# Interface mutations in a nanobody designed against the toxin RatA

The target was the ribosome association toxin RatA from Pseudomonadota, or possibly one domain of it: MLLHKNLTIKASPQQVFDYWADFRHFQKFIPIIERIDILDDRRSRWIIHAPLSHRVTFESLITTFEPGKNLVWESRHADGFARGDLRLTESGENTHVELDFEYTLHRGWMRNIAQLVSHFGFPSLAFDHGLARIKEEIEKGNL

The starting binder was a 113-residue nanobody (VHH): EVQLVESGGGVVQPGGSLRLSCVASRIISSNYNVAWYRQTPGNQRDWLATIFSYSNASYADSVKGRFTVSRDNAKNTVYLQMNSLRPEDTALYYCRDRASDYWGQGTLVTVSS

The site on the target combined helical residues (Gln14, Gln15, Phe17, Asp18, Ala21, Arg24, His25), two hydrophobic strand residues (Ile38, Phe65) and loop residues (Ser12, Asp22, Leu39 to Arg42, Pro67). All structures and binding changes described here were computational predictions, not experimental observations. Numbering is sequential along each chain and follows no antibody scheme.

In the starting model, binder Ala35, Tyr37, Arg96 and Arg98 surrounded target Asp41, while binder Asp101 formed a salt bridge with target Arg42. Binder Trp47 lay against target Ile38 and Asp40, binder Phe52 against target Ala21 and Asp22, and binder Asn33 against target Phe65. Each variant was made from the best binder so far, termed the parent sequence. Below, residues belong to the binder unless attributed to the target.

## 1. Ser58Ile

Against the parent sequence, Ser58Ile was predicted to give a poorer binder. Ser58, in CDR2, had only grazed target Arg24, and the variant could not be placed reliably on the target. The larger, branched side chain may have been hard to accommodate in this background, but the contacts did not establish a cause. Serine was retained.

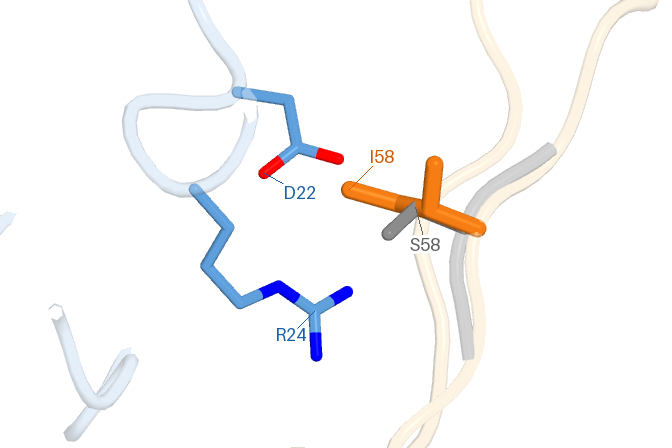
Ser58Ile overlaid on the parent pose, with the old side chain in gray, the new one in orange, and target Asp22 and Arg24 in blue. Only one of the repeated predictions is pictured each time, with dashes for its possible hydrogen bonds; only those that persist from model to model count as bonds in the text.

## 2. Ser58Gly

In the model, the Ser58Gly variant performed on par with the parent sequence and was not adopted. Glycine kept the marginal contact with target Arg24, although Tyr37 no longer packed against target Asp41. The serine hydroxyl therefore appeared to contribute little.

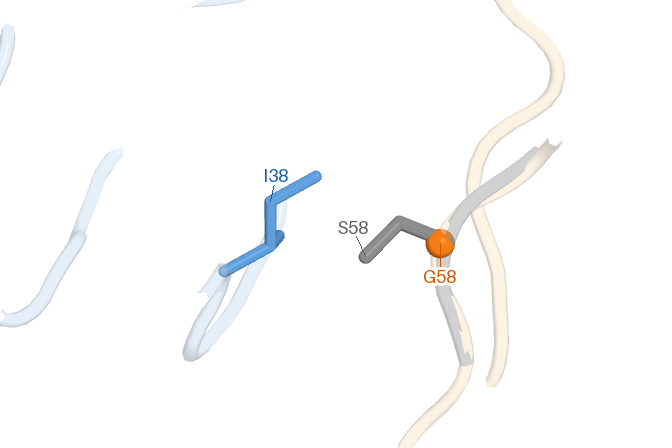
Ser58Gly near target Ile38, with the parent overlaid on the variant's pose.

## 3. Ala99Thr

The computed verdict on Ala99Thr was strongly detrimental, and alanine stayed. Ala99, in CDR3, had lightly touched target Phe65; with threonine, no dependable binding mode emerged. The space beside that aromatic ring may have been too tight for a β-branched residue.

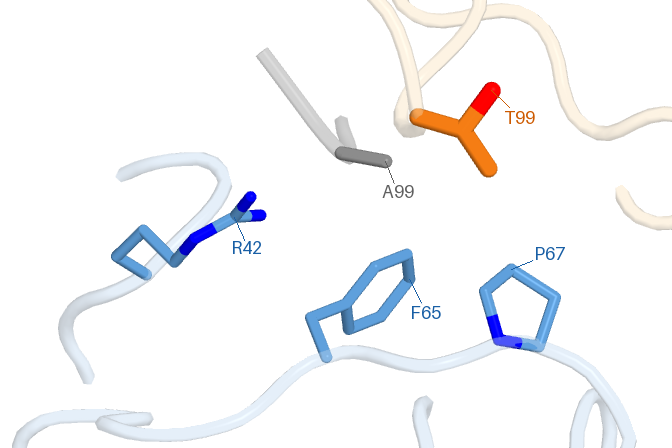
Ala99Thr with target Arg42, Phe65 and Pro67.

## 4. Asn31Leu/Tyr54Thr/Ser100Gln

With Asn31Leu/Tyr54Thr/Ser100Gln, binding was expected to fall far below that of the parent sequence. Asn31 in CDR1 had brushed target Gln14 and Pro67, Ser100 in CDR3 had brushed target Arg42, and Tyr54 in CDR2 had no consistent partner. The variant's position was uncertain, and with all three loops altered, no single mutation could be blamed. None was kept.

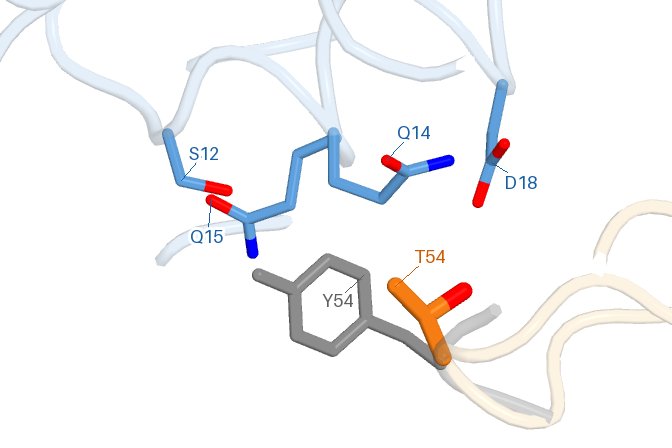
Tyr54Thr overlaid on the parent pose, with target Ser12, Gln14, Gln15 and Asp18.

## 5. Ser100Asp

Ser100Asp was predicted to leave the nanobody a much poorer binder than the parent sequence and was discarded. Serine had made slight contact with target Arg42, so a carboxylate might have offered a salt bridge, yet no reliable complex was obtained. Target Arg42 was already paired with binder Asp101 and adjoined target Asp40 and Asp41, so further negative charge may have been repelled.

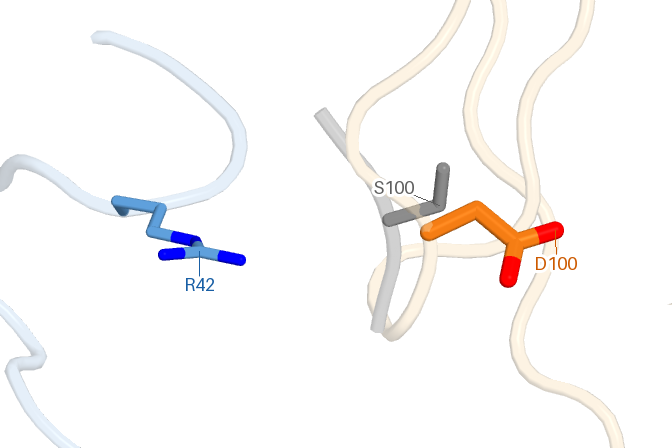
Ser100Asp with target Arg42.

## 6. Phe52Asn/Ser53Lys/Ala99Ile

The Phe52Asn/Ser53Lys/Ala99Ile variant performed far worse than the parent sequence in the prediction and was dropped. In CDR2, Phe52 had rested on target Ala21 and Asp22 and Ser53 had skimmed target Asp18, while Ala99 had just reached target Phe65. The new contacts could not be assigned. Loss of the aromatic ring and crowding at positions 53 or 99 were plausible but inseparable causes.

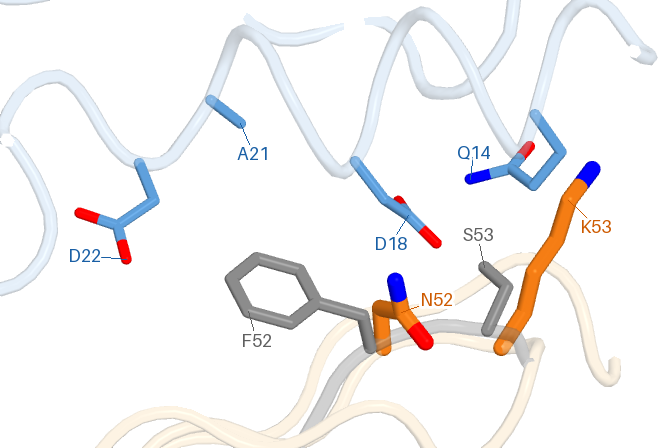
Phe52Asn and Ser53Lys overlaid on the parent pose, with target Gln14, Asp18, Ala21 and Asp22.

## 7. Phe52Leu

Phe52Leu was computed to be detrimental, so phenylalanine remained. The ring had covered target Ala21 and Asp22, whereas the leucine variant had no well-defined placement. Because leucine is also hydrophobic, the result suggested that the size or flat shape of the ring mattered.

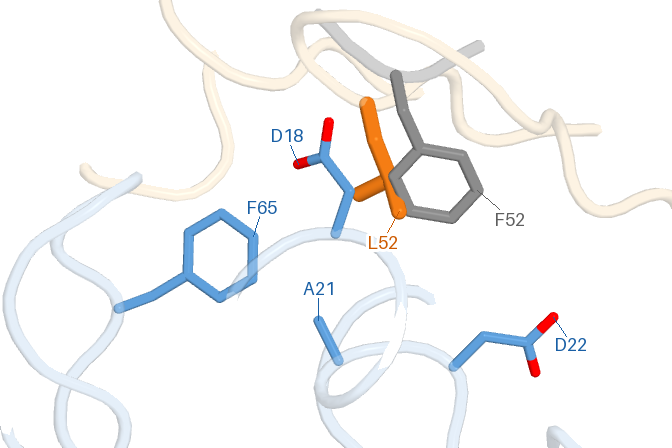
Phe52Leu with target Asp18, Ala21, Asp22 and Phe65.

## 8. Tyr54Asp

After Tyr54Asp, binding was expected to decrease sharply relative to the parent sequence, which was retained. Tyr54 had held no persistent contact and the variant could not be positioned with confidence, so the contacts did not explain the loss. One possibility was repulsion between the new carboxylate and nearby target Asp18.

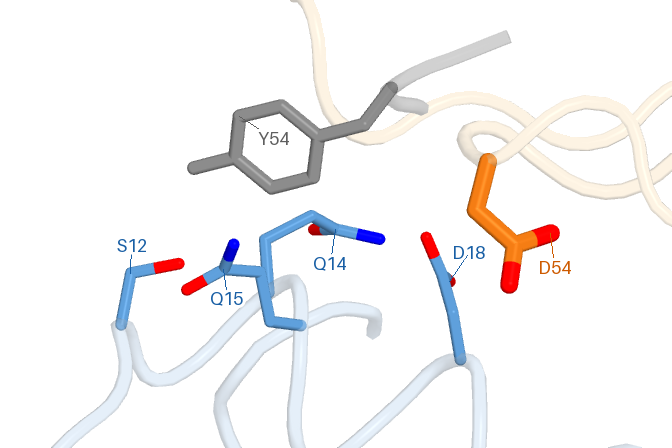
Tyr54Asp with target Ser12, Gln14, Gln15 and Asp18.

## 9. Asn31Tyr

Compared with the parent sequence, Asn31Tyr was predicted to weaken binding and was set aside. Asn31 had made only glancing contact with target Gln14 and Pro67. Tyrosine offered more surface for packing but yielded no trustworthy pose, perhaps because this edge of the interface did not suit a bulkier, less polar residue.

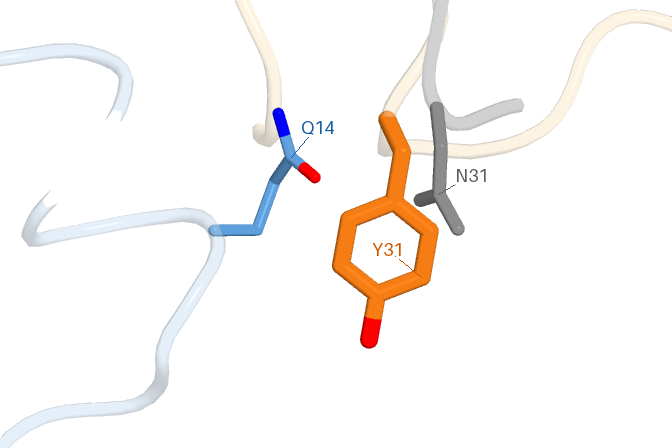
Asn31Tyr overlaid on the parent pose, with target Gln14.

## 10. Arg98Tyr

The modelled Arg98Tyr variant fared much worse than the parent sequence and was rejected. Arg98, in CDR3, had packed against target Asp41 and Phe65, hydrogen-bonded to the backbone of that aspartate, and bonded through its own backbone to target Arg42. None of these contacts could be confirmed for tyrosine. Its rigid ring may not have fitted where the flexible arginine had.

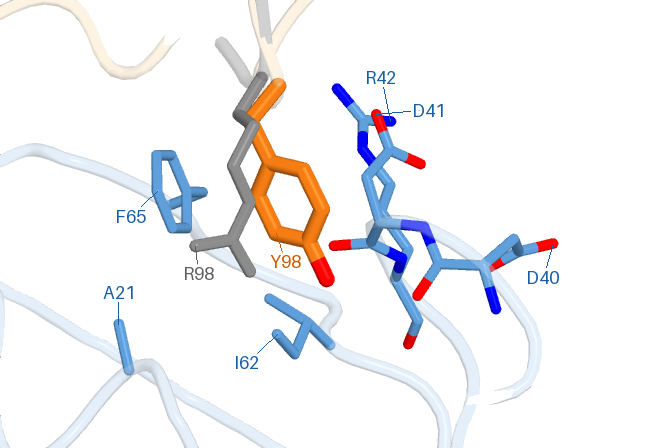
Arg98Tyr overlaid on the parent pose, with target residues including Asp41, Arg42 and Phe65.

## 11. Ser53Asn/Tyr54Met/Ser100Gly

The predicted effect of Ser53Asn/Tyr54Met/Ser100Gly was severely detrimental, and the parent sequence stood. Ser53 and Ser100 had scarcely reached target Asp18 and Arg42, respectively, and Tyr54 had lacked a stable partner. The variant settled into no clear orientation. These sparse contacts neither explained the loss nor singled out a mutation.

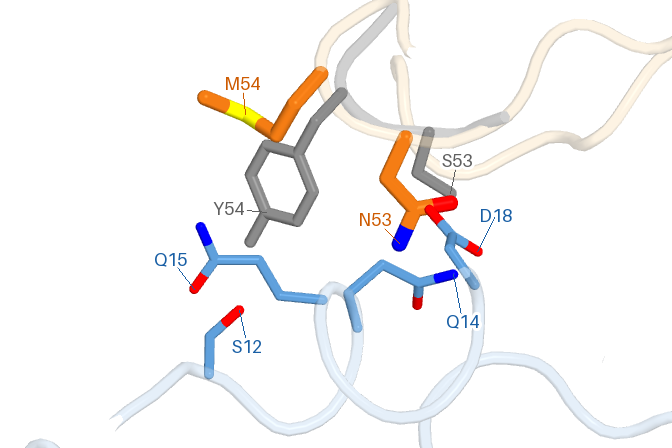
Ser53Asn and Tyr54Met overlaid on the parent pose, with target Ser12, Gln14, Gln15 and Asp18.

## 12. Arg98Val

With Arg98Val, binding was expected to increase, and the variant became the parent sequence. Valine gave up the hydrogen bond to the backbone of target Asp41 but preserved both the packing against target Asp41 and Phe65 and the main-chain bond to target Arg42. The positive charge was thus apparently dispensable. A compact nonpolar group may have fitted beside the target's phenyl ring without the bulk of tyrosine or the cost of immobilizing and desolvating arginine.

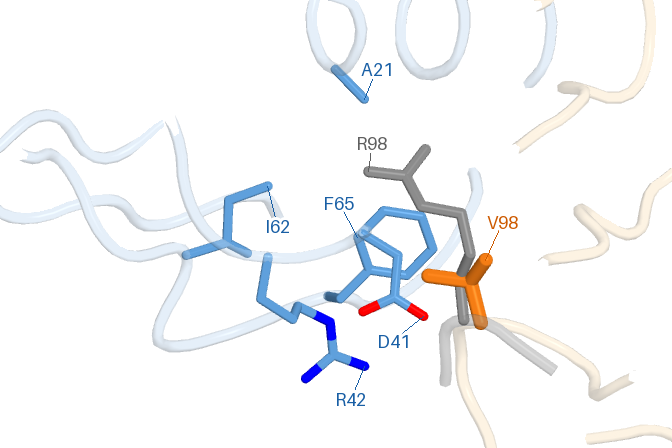
Arg98Val with target Ala21, Asp41, Arg42, Ile62 and Phe65.

## 13. Asn33Glu/Ser53Arg/Val98Thr

Against the new parent sequence, Asn33Glu/Ser53Arg/Val98Thr was predicted to give a far poorer binder and was not kept. In the parent, Asn33 of CDR1 lay loosely against target Gln14, Phe17, Asp18, Phe65 and Pro67, Ser53 hydrogen-bonded to target Asp18 through backbone and side chain, and Val98 packed against target Asp41 and Phe65.

The variant could not be placed reliably, and each mutation carried a possible cost. Glutamate brought negative charge toward an aromatic and acidic patch, arginine removed the serine hydroxyl, and threonine added polarity to a packing contact.

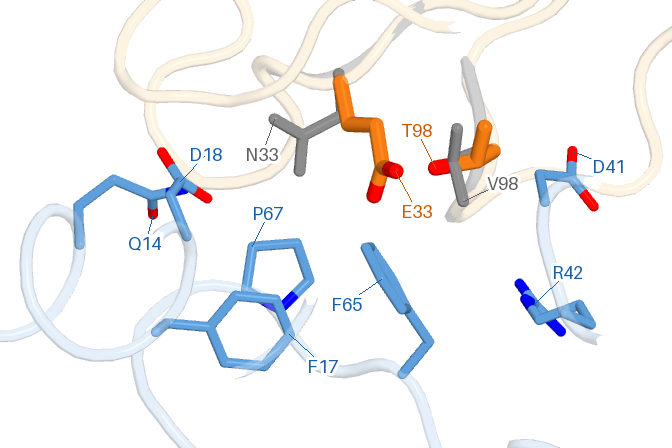
Asn33Glu and Val98Thr overlaid on the parent pose, with target residues including Phe17, Asp18, Asp41 and Phe65.

## 14. Tyr54Ala

The Tyr54Ala variant performed worse than the parent sequence in the model, and tyrosine was retained. In the Val98 background, Tyr54 lay against target Gln14, Gln15 and Asp18. Alanine made no lasting contact, and Phe52 also lost its packing against target Asp18. The tyrosine ring therefore seemed both to cover the target helix and to help seat the rest of CDR2.

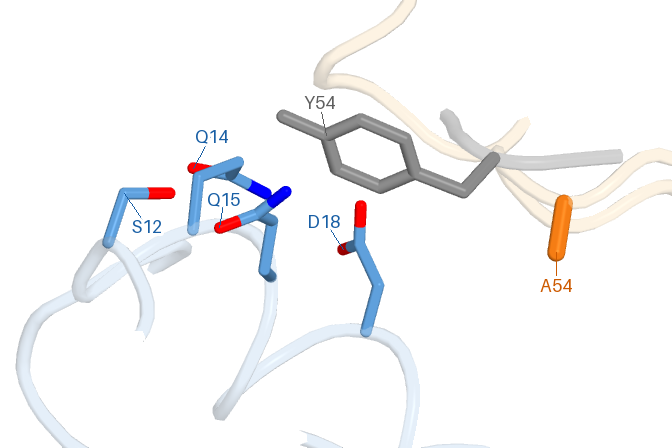
Tyr54Ala with target Ser12, Gln14, Gln15 and Asp18.

## 15. Ser58Ile

On the parent sequence carrying Val98, the computed verdict on Ser58Ile was beneficial, and the mutation was carried forward. Serine had only skirted target Arg24 and Ile38; isoleucine packed against both and against target Asp22, while Ser55 gained contact with target Asp18. The larger side chain probably supplied a hydrophobic partner for target Ile38 and the aliphatic stem of target Arg24.

The same mutation had been unfavorable in variant 1. The two backgrounds differed only by Arg98Val, which may have adjusted how the nanobody sat on the target.

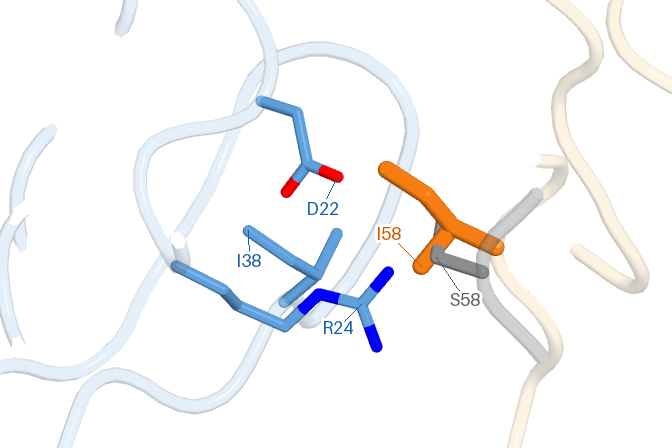
Ser58Ile with target Asp22, Arg24 and Ile38.

## 16. Ser53Tyr/Ala57Ile/Arg96Pro

With Ser53Tyr/Ala57Ile/Arg96Pro, binding was expected to drop steeply relative to the parent sequence, and the variant was discarded. The Ser53 backbone had bonded to target Asp18, Ala57 in CDR2 had grazed target Arg24, and Arg96 in CDR3 had formed a salt bridge with target Asp41 despite the like charge of target Arg42 nearby. No convincing pose remained. Proline cannot form that bridge and restricts the backbone, making it a plausible cause, although it was not tested alone.

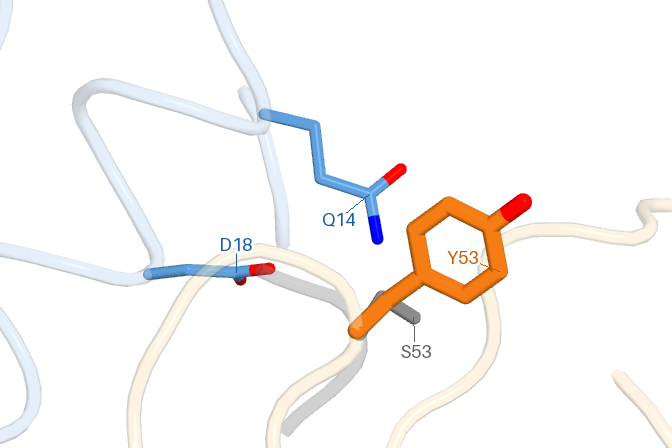
Ser53Tyr with target Gln14 and Asp18.

## 17. Asn56Thr

Asn56Thr was predicted to produce a poorer binder than the parent sequence, so asparagine stayed. Asn56, in CDR2, had been in faint contact with target Asp22. Threonine found no regular partner, and Ser55 no longer packed against target Asp18. Branching close to the backbone may have shifted the loop.

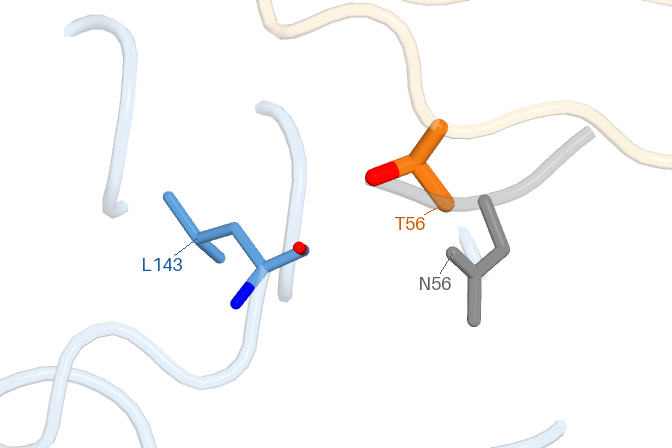
Asn56Thr with target Leu143.

## 18. Asn33Tyr/Val34Ile/Ala57Ile

The Asn33Tyr/Val34Ile/Ala57Ile variant outperformed the parent sequence in the prediction, and all three mutations were kept. Asn33 had packed only against target Phe65, whereas Tyr33 lay against target Phe17, Asp18, Phe65 and Pro67 and hydrogen-bonded to target Gln14 and Asp18. Position 34 in CDR1 still had no steady partner, and position 57 still only brushed target Arg24.

Elsewhere, Phe52 gained packing against target Asp22, and Ser53 and Asn56 gained hydrogen bonds to target Gln14 and Asp22, respectively, while Ser55 lost its packing against target Asp18. Tyrosine plausibly suited this patch by matching its ring to the nonpolar residues and its hydroxyl to the polar ones, but its contribution was not separated from those of the isoleucines.

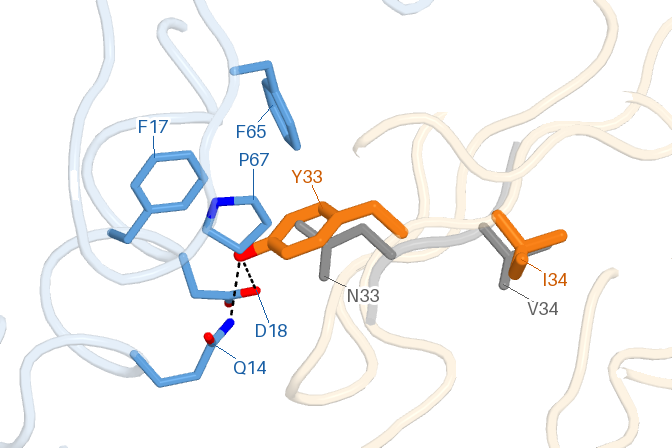
Asn33Tyr and Val34Ile with target Gln14, Phe17, Asp18, Phe65 and Pro67.

## Final design and target preferences

The best design, Asn33Tyr/Val34Ile/Ala57Ile/Ser58Ile/Arg98Val, was predicted to bind far better than the starting nanobody: EVQLVESGGGVVQPGGSLRLSCVASRIISSNYYIAWYRQTPGNQRDWLATIFSYSNIIYADSVKGRFTVSRDNAKNTVYLQMNSLRPEDTALYYCRDVASDYWGQGTLVTVSS

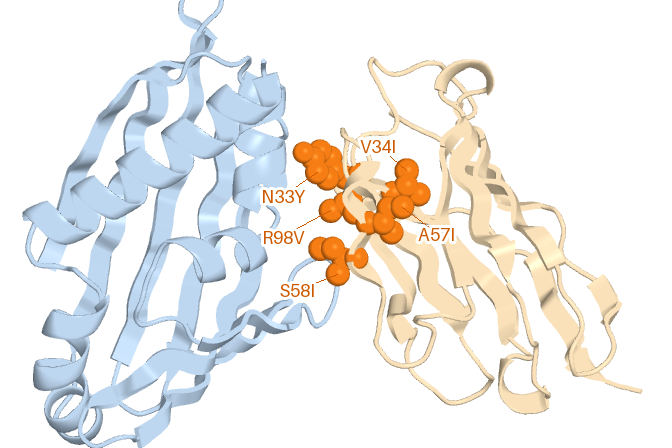
The final complex, with the target in pale blue, the binder in pale orange and side chains that differ from the start as orange spheres.

The predictions favored a polar anchor combined with closely fitted hydrophobic packing. At the anchor, binder Ala35, the hydroxyl of Tyr37 and the positive Arg96 met target Asp41, binder Asp101 paired with target Arg42, and binder Trp47 covered target Ile38 to Asp40. Around target Phe65, the preferred binder residues were a compact valine at 98, a small alanine at 99 and, as part of a triple mutation, tyrosine at 33. Along the target's helical face, the models favored aromatic rings at binder positions 52 and 54 and small hydrogen-bonding residues at 53 and 56. Isoleucine at 58 was favored only with Val98 present.

The predictions disfavored aspartate at binder positions 54 and 100, tyrosine at 31 and 98, β-branching at 56 and 99, and removal of either aromatic ring at 52 or 54. Even lightly contacting positions were often sensitive, and the predicted value of a mutation could reverse with its background.